# Shaping a Minibinder for an Acyl Carrier Protein

The target was an acyl carrier protein from Cytophagales, one of a family of small proteins that shuttle growing acyl chains between enzymes. Its binding site centered on a helix with exposed nonpolar side chains, bordered by charged and mostly acidic residues.

Target sequence: MKTITNMKKAIGVFRTYGIPLTGKKKQAHFYRELQMDKIFVDGLVYELENELDRVLTDDTATRVETPSELLEELLTA

Starting minibinder, 82 residues: SEDIREFVEVMKGGAESPIVRYFLRVLSSPALMKYPEFRELKRRLREGGGRISEEELEELARRNPLVLEQVEKFLIFYRRLQ

Predicted starting complex, target first:
């Protein structure tokens, strides 16, 4: 139950950034394909960490480059 | 400017504040670290416990307009949290 609720929360946050998780965009590179500014990618990470009550290491937060990678890191802790 | 004042208020939580930590992640960008103004901003934030005065930030923004641009983008993000 907790994982399903966390996925719903994550979907909501990603939607506010214009990133639907129901298609190929979840595998799109934040910078090269979605052309997001780093400050907003870091903001997405901040919002997800807060919503899911999780804190990634700076190394992990810097390394993730796609929505699916970010979700995997946040949901497998 | 008004944005600079708001930024300084938000950053008053210091380096232990989650919002300051996330802005420091932004400043880890190699693209920004090419500029002395961003290296100085990062240094002042770290040495001031995550804080910077309006006067200091206005000085950096006058020297490099990208500083104000990052402040404005940060505030766009921050305001959506409110």
């Amino acid at each position: 139950m907790k994982t399903i609720t966390n996925m719903k929360k994550a979907i909501g946050v990603f939607r506010t950034y214009g990133i639907p998780l129901t298609g190929k965009k979840k595998q799109a590179h934040f910078y090269r394909e979605l052309q997001m500014d780093k400050i907003f990618v870091d903001g997405l990470v901040y919002e997800l960490e807060n919503e899911l009550d999780r804190v990634l290491t700076d190394d992990t937060a810097t390394r993730v480059e796609t929505p699916s990678e970010l979700l995997e890191e946040l949901l497998t802790a | 400017s008004e944005d600079i004042r708001e930024f300084v208020e938000v950053m008053k939580g210091g380096a232990e504040s989650p919002i300051v930590r996330y802005f420091l992640r932004v400043l880890s960008s190699p693209a920004l670290m090419k500029y002395p103004e961003f290296r100085e901003l990062k240094r002042r934030l770290r040495e001031g416990g995550g804080r910077i005065s309006e006067e200091e930030l206005e000085e950096l923004a006058r020297r490099n307009p990208l500083v104000l641009e990052q402040v404005e983008k940060f505030l766009i993000f921050y305001r959506r949290l409110q």

The binder met this site with helices 2 and 6, which lay against target Ile39, Phe40, Gly43 and Tyr46. Each candidate carried one or more substitutions and was compared with its parent, the best design up to that point. All structures and binding effects were computed, not measured.

## The nonpolar center and its supporting helices

The first candidate carried Phe74→Leu in helix 6, where the phenylalanine only grazed target Ile39. The predicted effect on binding was strongly detrimental, and no reliable bound structure emerged. So slight a contact did not explain the loss, although the ring may have supported the binder's own packing in this particular sequence.

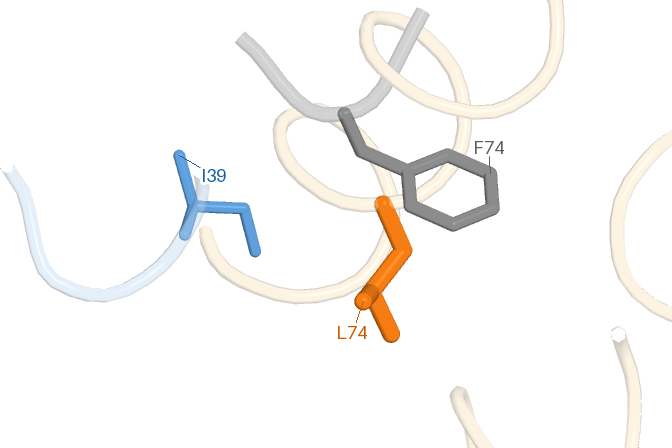
Phe74→Leu beside target Ile39, with the old side chain in gray, the new one in orange and the target residue in blue. Throughout, dashed lines are the polar contacts of just the one model drawn; the text counts only contacts that most of the models share.

Ala61→Leu altered a residue in binder helix 5 that had no lasting contact with the target. Modeling suggested that the binder retained its affinity, and the parent was kept. The leucine also stayed clear of the target, which probably explained the tolerance, though binder Arg80 lost its packing against target Tyr17.

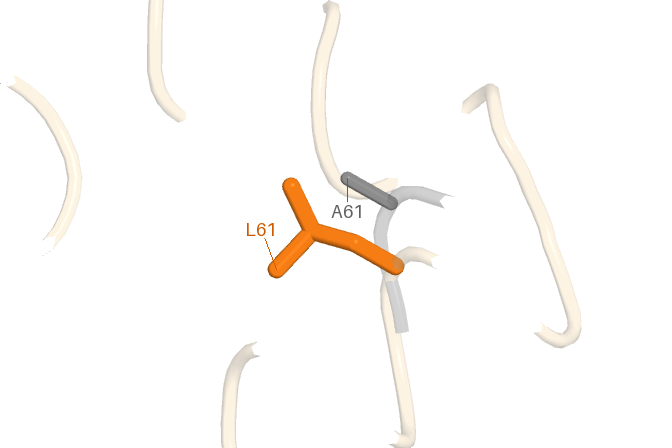
Ala61→Leu in the binder, with no target residue near enough to draw.

Tyr22→Trp/Val26→Asp changed helix 2, where the tyrosine lay against target Tyr46, and the valine touched target Ile39 and Asp42 and hydrogen-bonded to the latter through its backbone. By prediction, this variant bound far less tightly than the parent, and it could not be placed with confidence. A carboxylate beside target Asp42 may have been repelled, or the larger ring may have crowded the interface; the pair did not separate these possibilities.

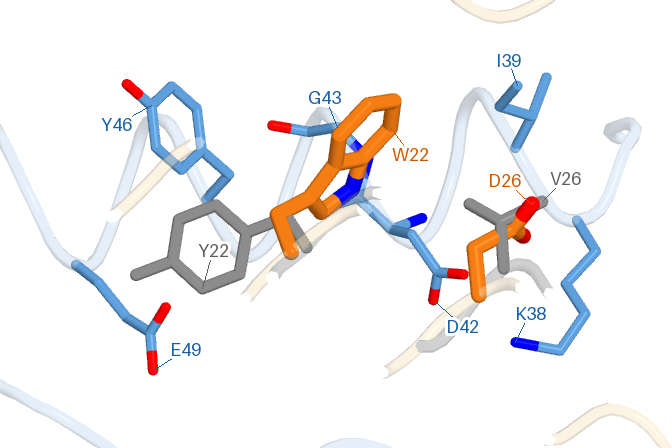
Tyr22→Trp/Val26→Asp with target Lys38, Ile39, Asp42, Gly43, Tyr46 and Glu49.

Phe77→Ile replaced a helix 6 ring that rested on target Gly43, Tyr46 and Glu47. The variant's computed affinity increased greatly, and it became the parent. The isoleucine contacted target Tyr17, Phe40 and Gly43, while binder Tyr22 gained contact with target Ile39. Glycine leaves a shallow hollow on a helix, and the compact, branched side chain plausibly fitted there better, letting the binder settle closer.

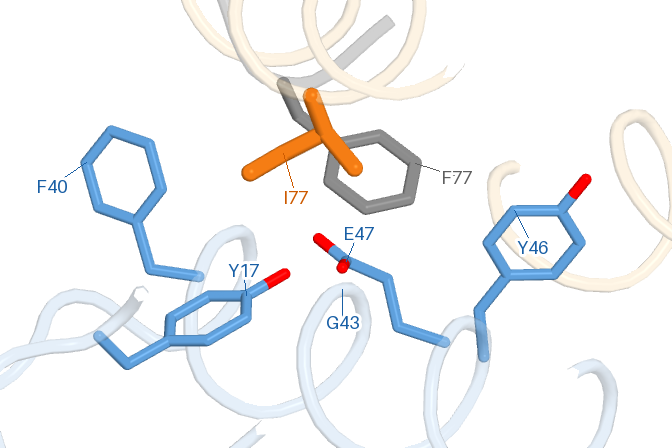
Phe77→Ile among target Tyr17, Phe40, Gly43, Tyr46 and Glu47.

## The charged rim and its neighbors

In Arg21→Lys/Ser29→Asp, the original arginine brushed target Glu49, Val55 and Asp58, and the serine, in a loop, leaned on target Lys38. With this pair, the binder was expected to bind much as before, so the parent stood. The lysine made no persistent contact, and the aspartate stayed against target Lys38. Either both substitutions mattered little or their effects offset each other.

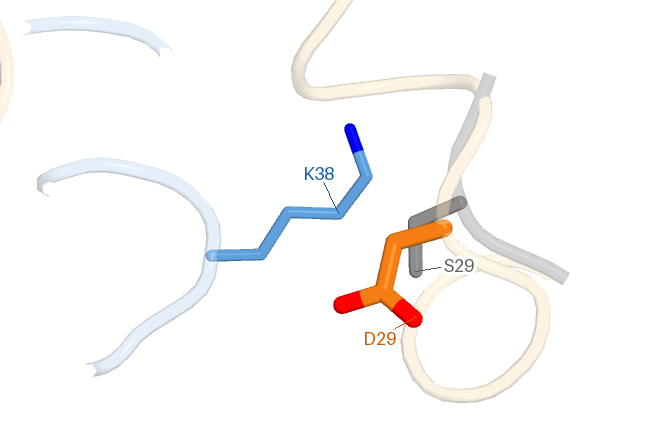
The Ser29→Asp substitution of this pair, beside target Lys38.

Arg21→Leu removed the charge from the same position near target Glu49, Val55 and Asp58. The modeled result was a severe loss of binding, with no dependable placement on the target. Since lysine had been tolerated in the preceding pair, a positive charge near this acidic patch seemed useful even without close contact.

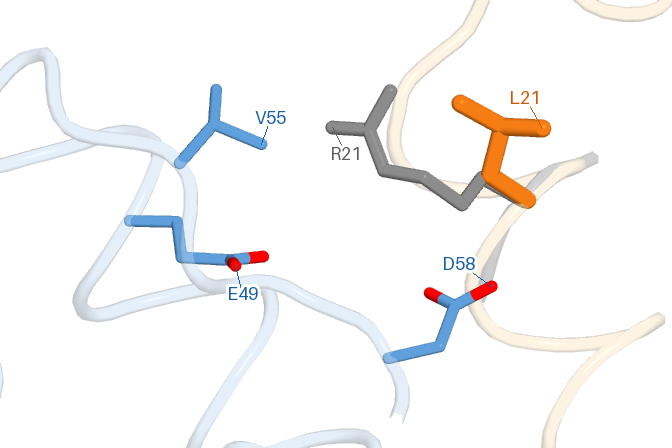
Arg21→Leu, laid onto the parent's pose, with target Glu49, Val55 and Asp58.

Lys73→Tyr exchanged a helix 6 lysine that formed a salt bridge with target Asp37 and lay across target Ile39 and Phe40. The effect on predicted binding was highly unfavorable. Tyrosine preserved the nonpolar contacts but lost the salt bridge, suggesting that the charge was the important feature.

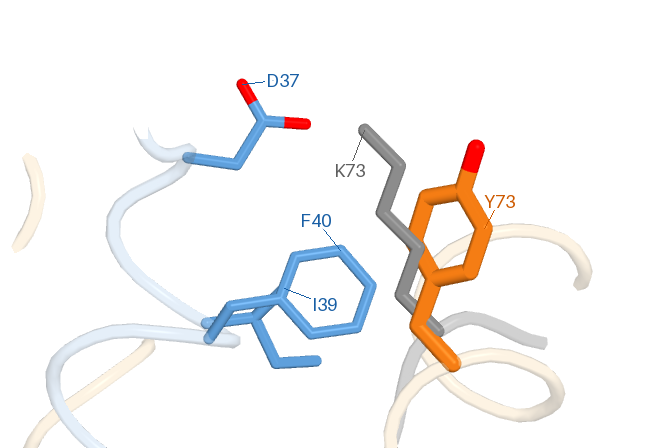
Lys73→Tyr with target Asp37, Ile39 and Phe40.

Val26→Leu enlarged the side chain tucked against target Ile39 and Asp42. Modeling indicated that the binder lost much of its affinity, and its bound position became uncertain. Because the valine's backbone came close enough to hydrogen-bond to target Asp42, there was probably little room for a longer side chain.

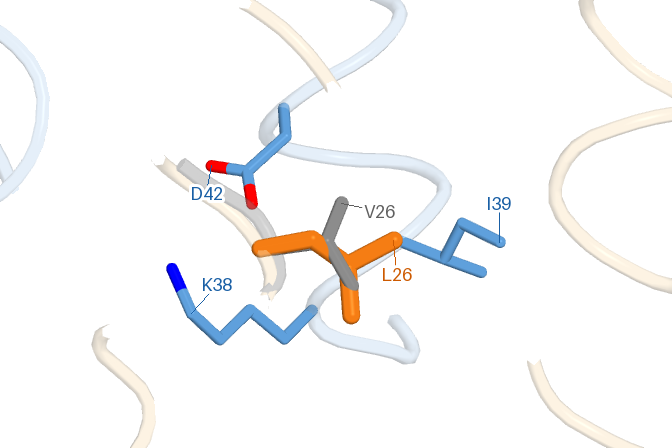
Val26→Leu with target Lys38, Ile39 and Asp42.

Lys73→Met again replaced the lysine that paired with target Asp37 and covered target Ile39 and Phe40. Taken alone, this substitution was predicted to leave binding far weaker than the parent's, and it gave no trustworthy complex. Methionine resembles lysine in length and flexibility but is neutral, so the result, like that for tyrosine, pointed to the salt bridge.

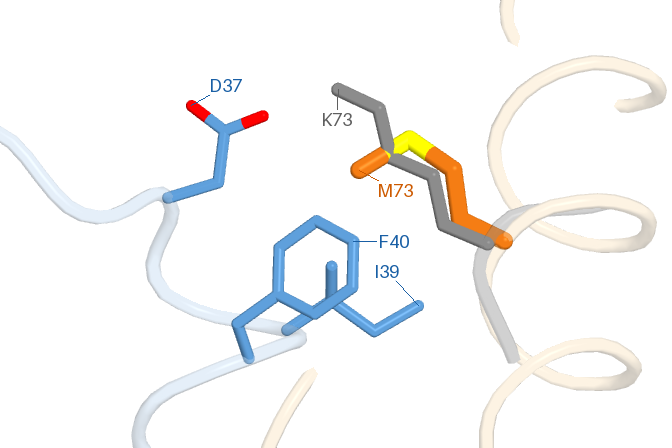
Lys73→Met with target Asp37, Ile39 and Phe40.

Ser29→Asp, now by itself, changed the loop residue adjoining target Lys38. Predicted affinity increased, and the substitution joined Ile77 in the new parent. The aspartate still rested on target Lys38; charge attraction was a likely cause, although no salt bridge was seen. By inference, Arg21→Lys had canceled this benefit in the earlier pair.

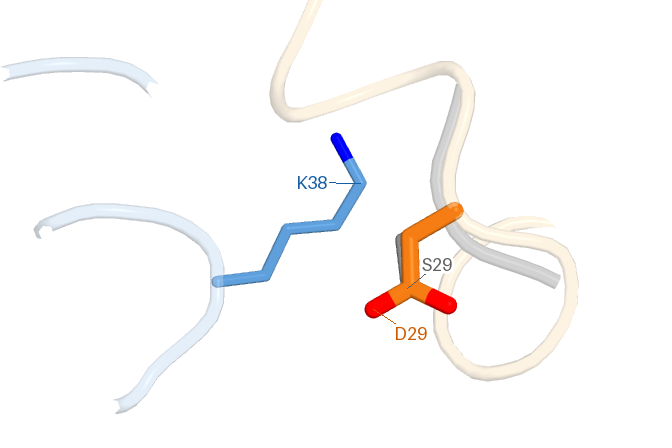
Ser29→Asp beside target Lys38.

Arg25→Asn replaced a helix 2 arginine that formed salt bridges with target Glu49 and Asp58, hydrogen-bonded to the backbone of target Leu56 and touched target Ala61. Its own backbone hydrogen-bonded to target Lys38. With asparagine, the binder was expected to bind far less avidly, and no convincing arrangement was found. The short, neutral amide presumably could neither reach the arginine's partners nor balance their charge.

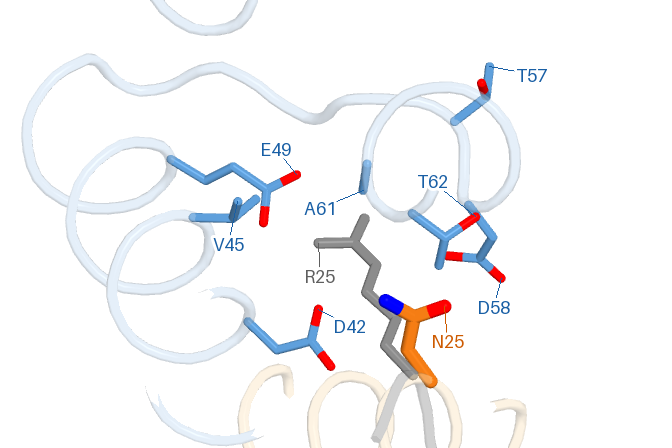
Arg25→Asn, laid onto the parent's pose, with nearby target residues including Glu49, Asp58 and Ala61.

Arg25→Val put a small nonpolar residue in place of the same link to target Glu49 and Asp58. The computed result was a large loss of binding, with the binder's position unresolved. Valine's side chain can form neither salt bridges nor hydrogen bonds, and it apparently offered nothing in exchange.

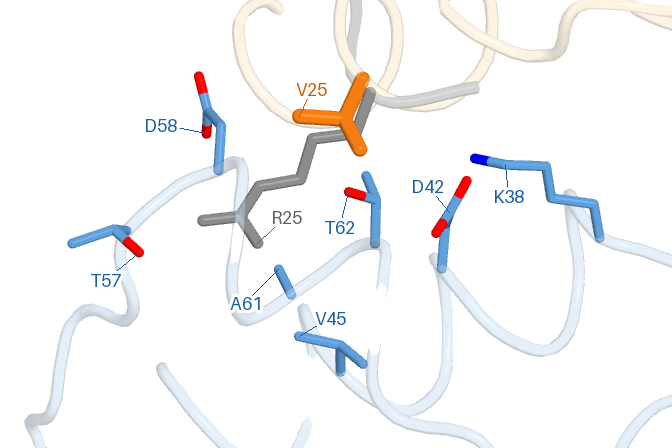
Arg25→Val, laid onto the parent's pose, with nearby target residues including Lys38, Asp58 and Ala61.

## The binder's C-terminal helix and tail

Phe74→Leu/Leu81→Ser changed the phenylalanine that skimmed target Ile39 and a leucine lying on target Tyr46 and Glu47. The predicted effect was favorable, and both substitutions were carried forward. Leu74 remained marginal to the interface, and Ser81 touched only target Glu47. Elsewhere, binder Pro18, Arg21 and Gln70 gained contacts with target Tyr46, Val55 and Ile39, respectively, suggesting a subtle reseating. Phe74→Leu had fared badly in the starting design, but the parent had since changed, so neither substitution could be given sole credit.

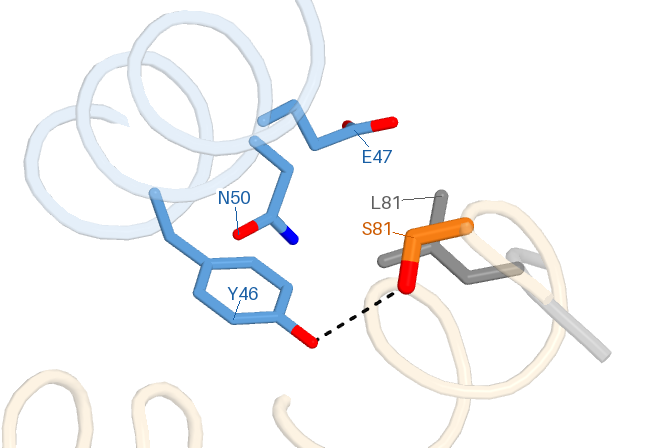
The Leu81→Ser substitution of this pair, with target Tyr46, Glu47 and Asn50.

Tyr78→Ala/Gln82→Tyr altered residues that each made only glancing contact with target Tyr46. Modeling suggested that affinity was retained, and the parent was unchanged. Neither new residue engaged the target steadily, consistent with both positions being peripheral.

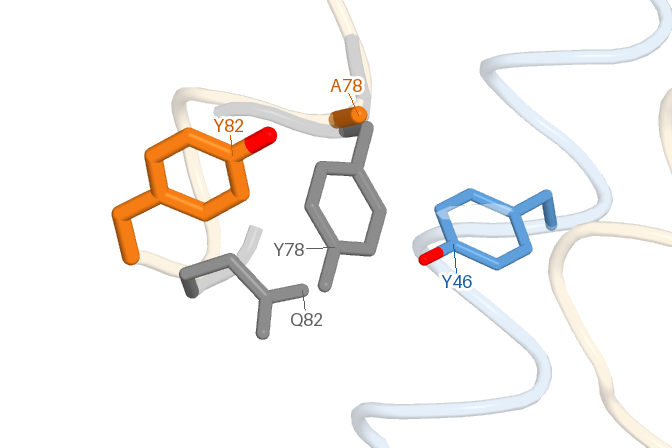
Tyr78→Ala/Gln82→Tyr near target Tyr46.

## The face of binder helix 2

Arg25→His replaced the arginine bridging target Glu49, Leu56 and Asp58. The variant was predicted to bind about as tightly as the parent and was not adopted. However, the binder sat differently, with the histidine against target Tyr17 and Phe40. The tie therefore seemed to reflect another binding mode, in which histidine did a different job.

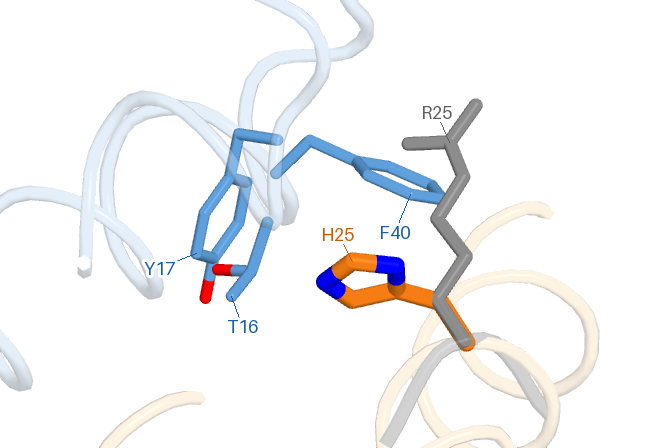
Arg25→His, with the parent laid onto the new pose, near target Thr16, Tyr17 and Phe40.

Tyr22→Phe removed a hydroxyl that hydrogen-bonded to the backbone of target Ile39, from a ring nestled among target Ile39, Asp42, Gly43 and Tyr46. Computed affinity was maintained, and the parent kept its tyrosine. Phenylalanine preserved the ring's contacts, implying that packing mattered more than the hydrogen bond. Binder Ile77 traded target Tyr17 for target Ile39, which binder Gln70 no longer touched.

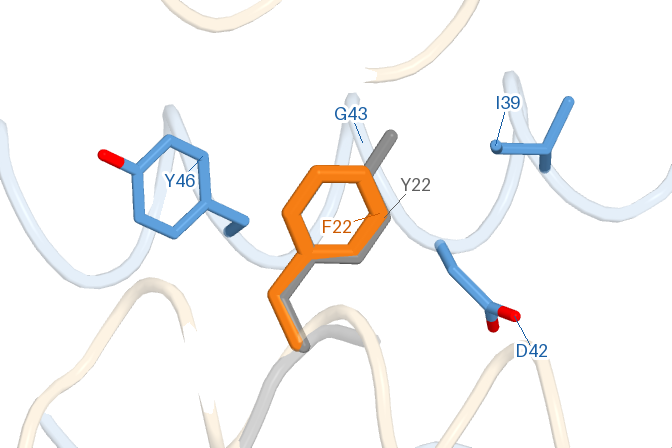
Tyr22→Phe among target Ile39, Asp42, Gly43 and Tyr46.

Arg25→Tyr substituted a phenol for the charged group paired with target Glu49 and Asp58. With it, the binder was expected to bind about as before, and the parent remained. The orientation again differed: the tyrosine lay on target Tyr17 and Phe40 and hydrogen-bonded to the backbone of target Thr16. Rings at this position seemed able to support an alternative arrangement that asparagine and valine could not.

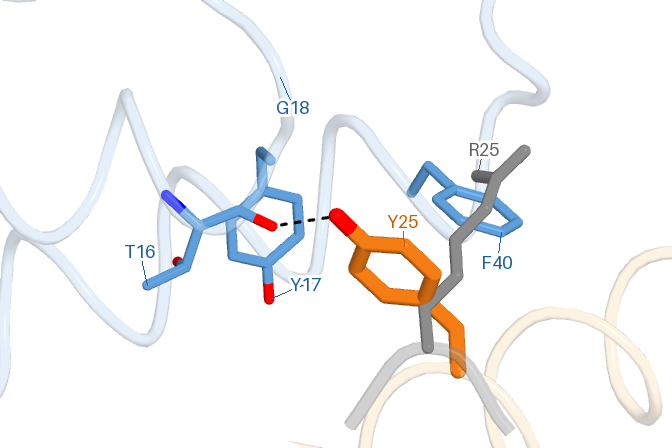
Arg25→Tyr, with the parent laid onto the new pose, near target Thr16, Tyr17, Gly18 and Phe40.

## The interface as a whole

The best design carried Ser29→Asp/Phe74→Leu/Phe77→Ile/Leu81→Ser. It was predicted to bind far better than the starting design, through a confidently modeled interface.

Final sequence: SEDIREFVEVMKGGAESPIVRYFLRVLSDPALMKYPEFRELKRRLREGGGRISEEELEELARRNPLVLEQVEKLLIIYRRSQ

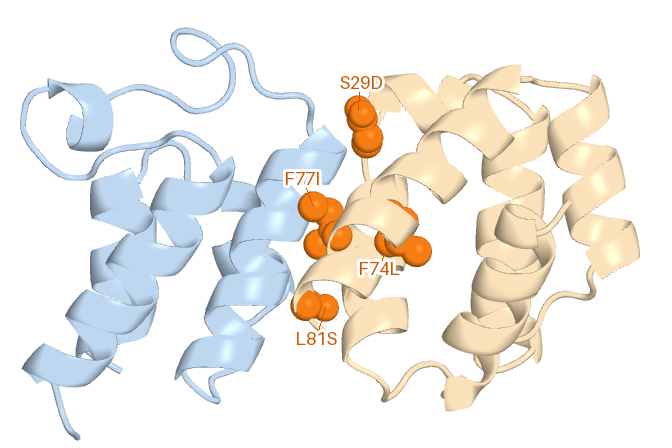
The final complex, with the target in pale blue, the binder in pale orange and the side chains that differ from the start as orange spheres.

At the center of the site, the predictions favored closely fitted packing: isoleucine rather than phenylalanine at binder position 77 over target Gly43, an aromatic ring at 22 against target Tyr46, and a small valine at 26. Leucine at 74 and serine at 81 were favored together, in a binder already carrying Ile77 and Asp29.

Around the rim, they favored complementary charges: binder Lys73 at target Asp37, binder Arg25 and Arg21 toward target Glu49 and Asp58, and binder Asp29 beside target Lys38. Binder Arg80 also paired with target Glu47, though it was never varied. The changes to avoid, by prediction, were neutral residues at 21 or 73, extra bulk at 26, and short neutral side chains at 25, where rings preserved modeled affinity only with the binder in a different pose.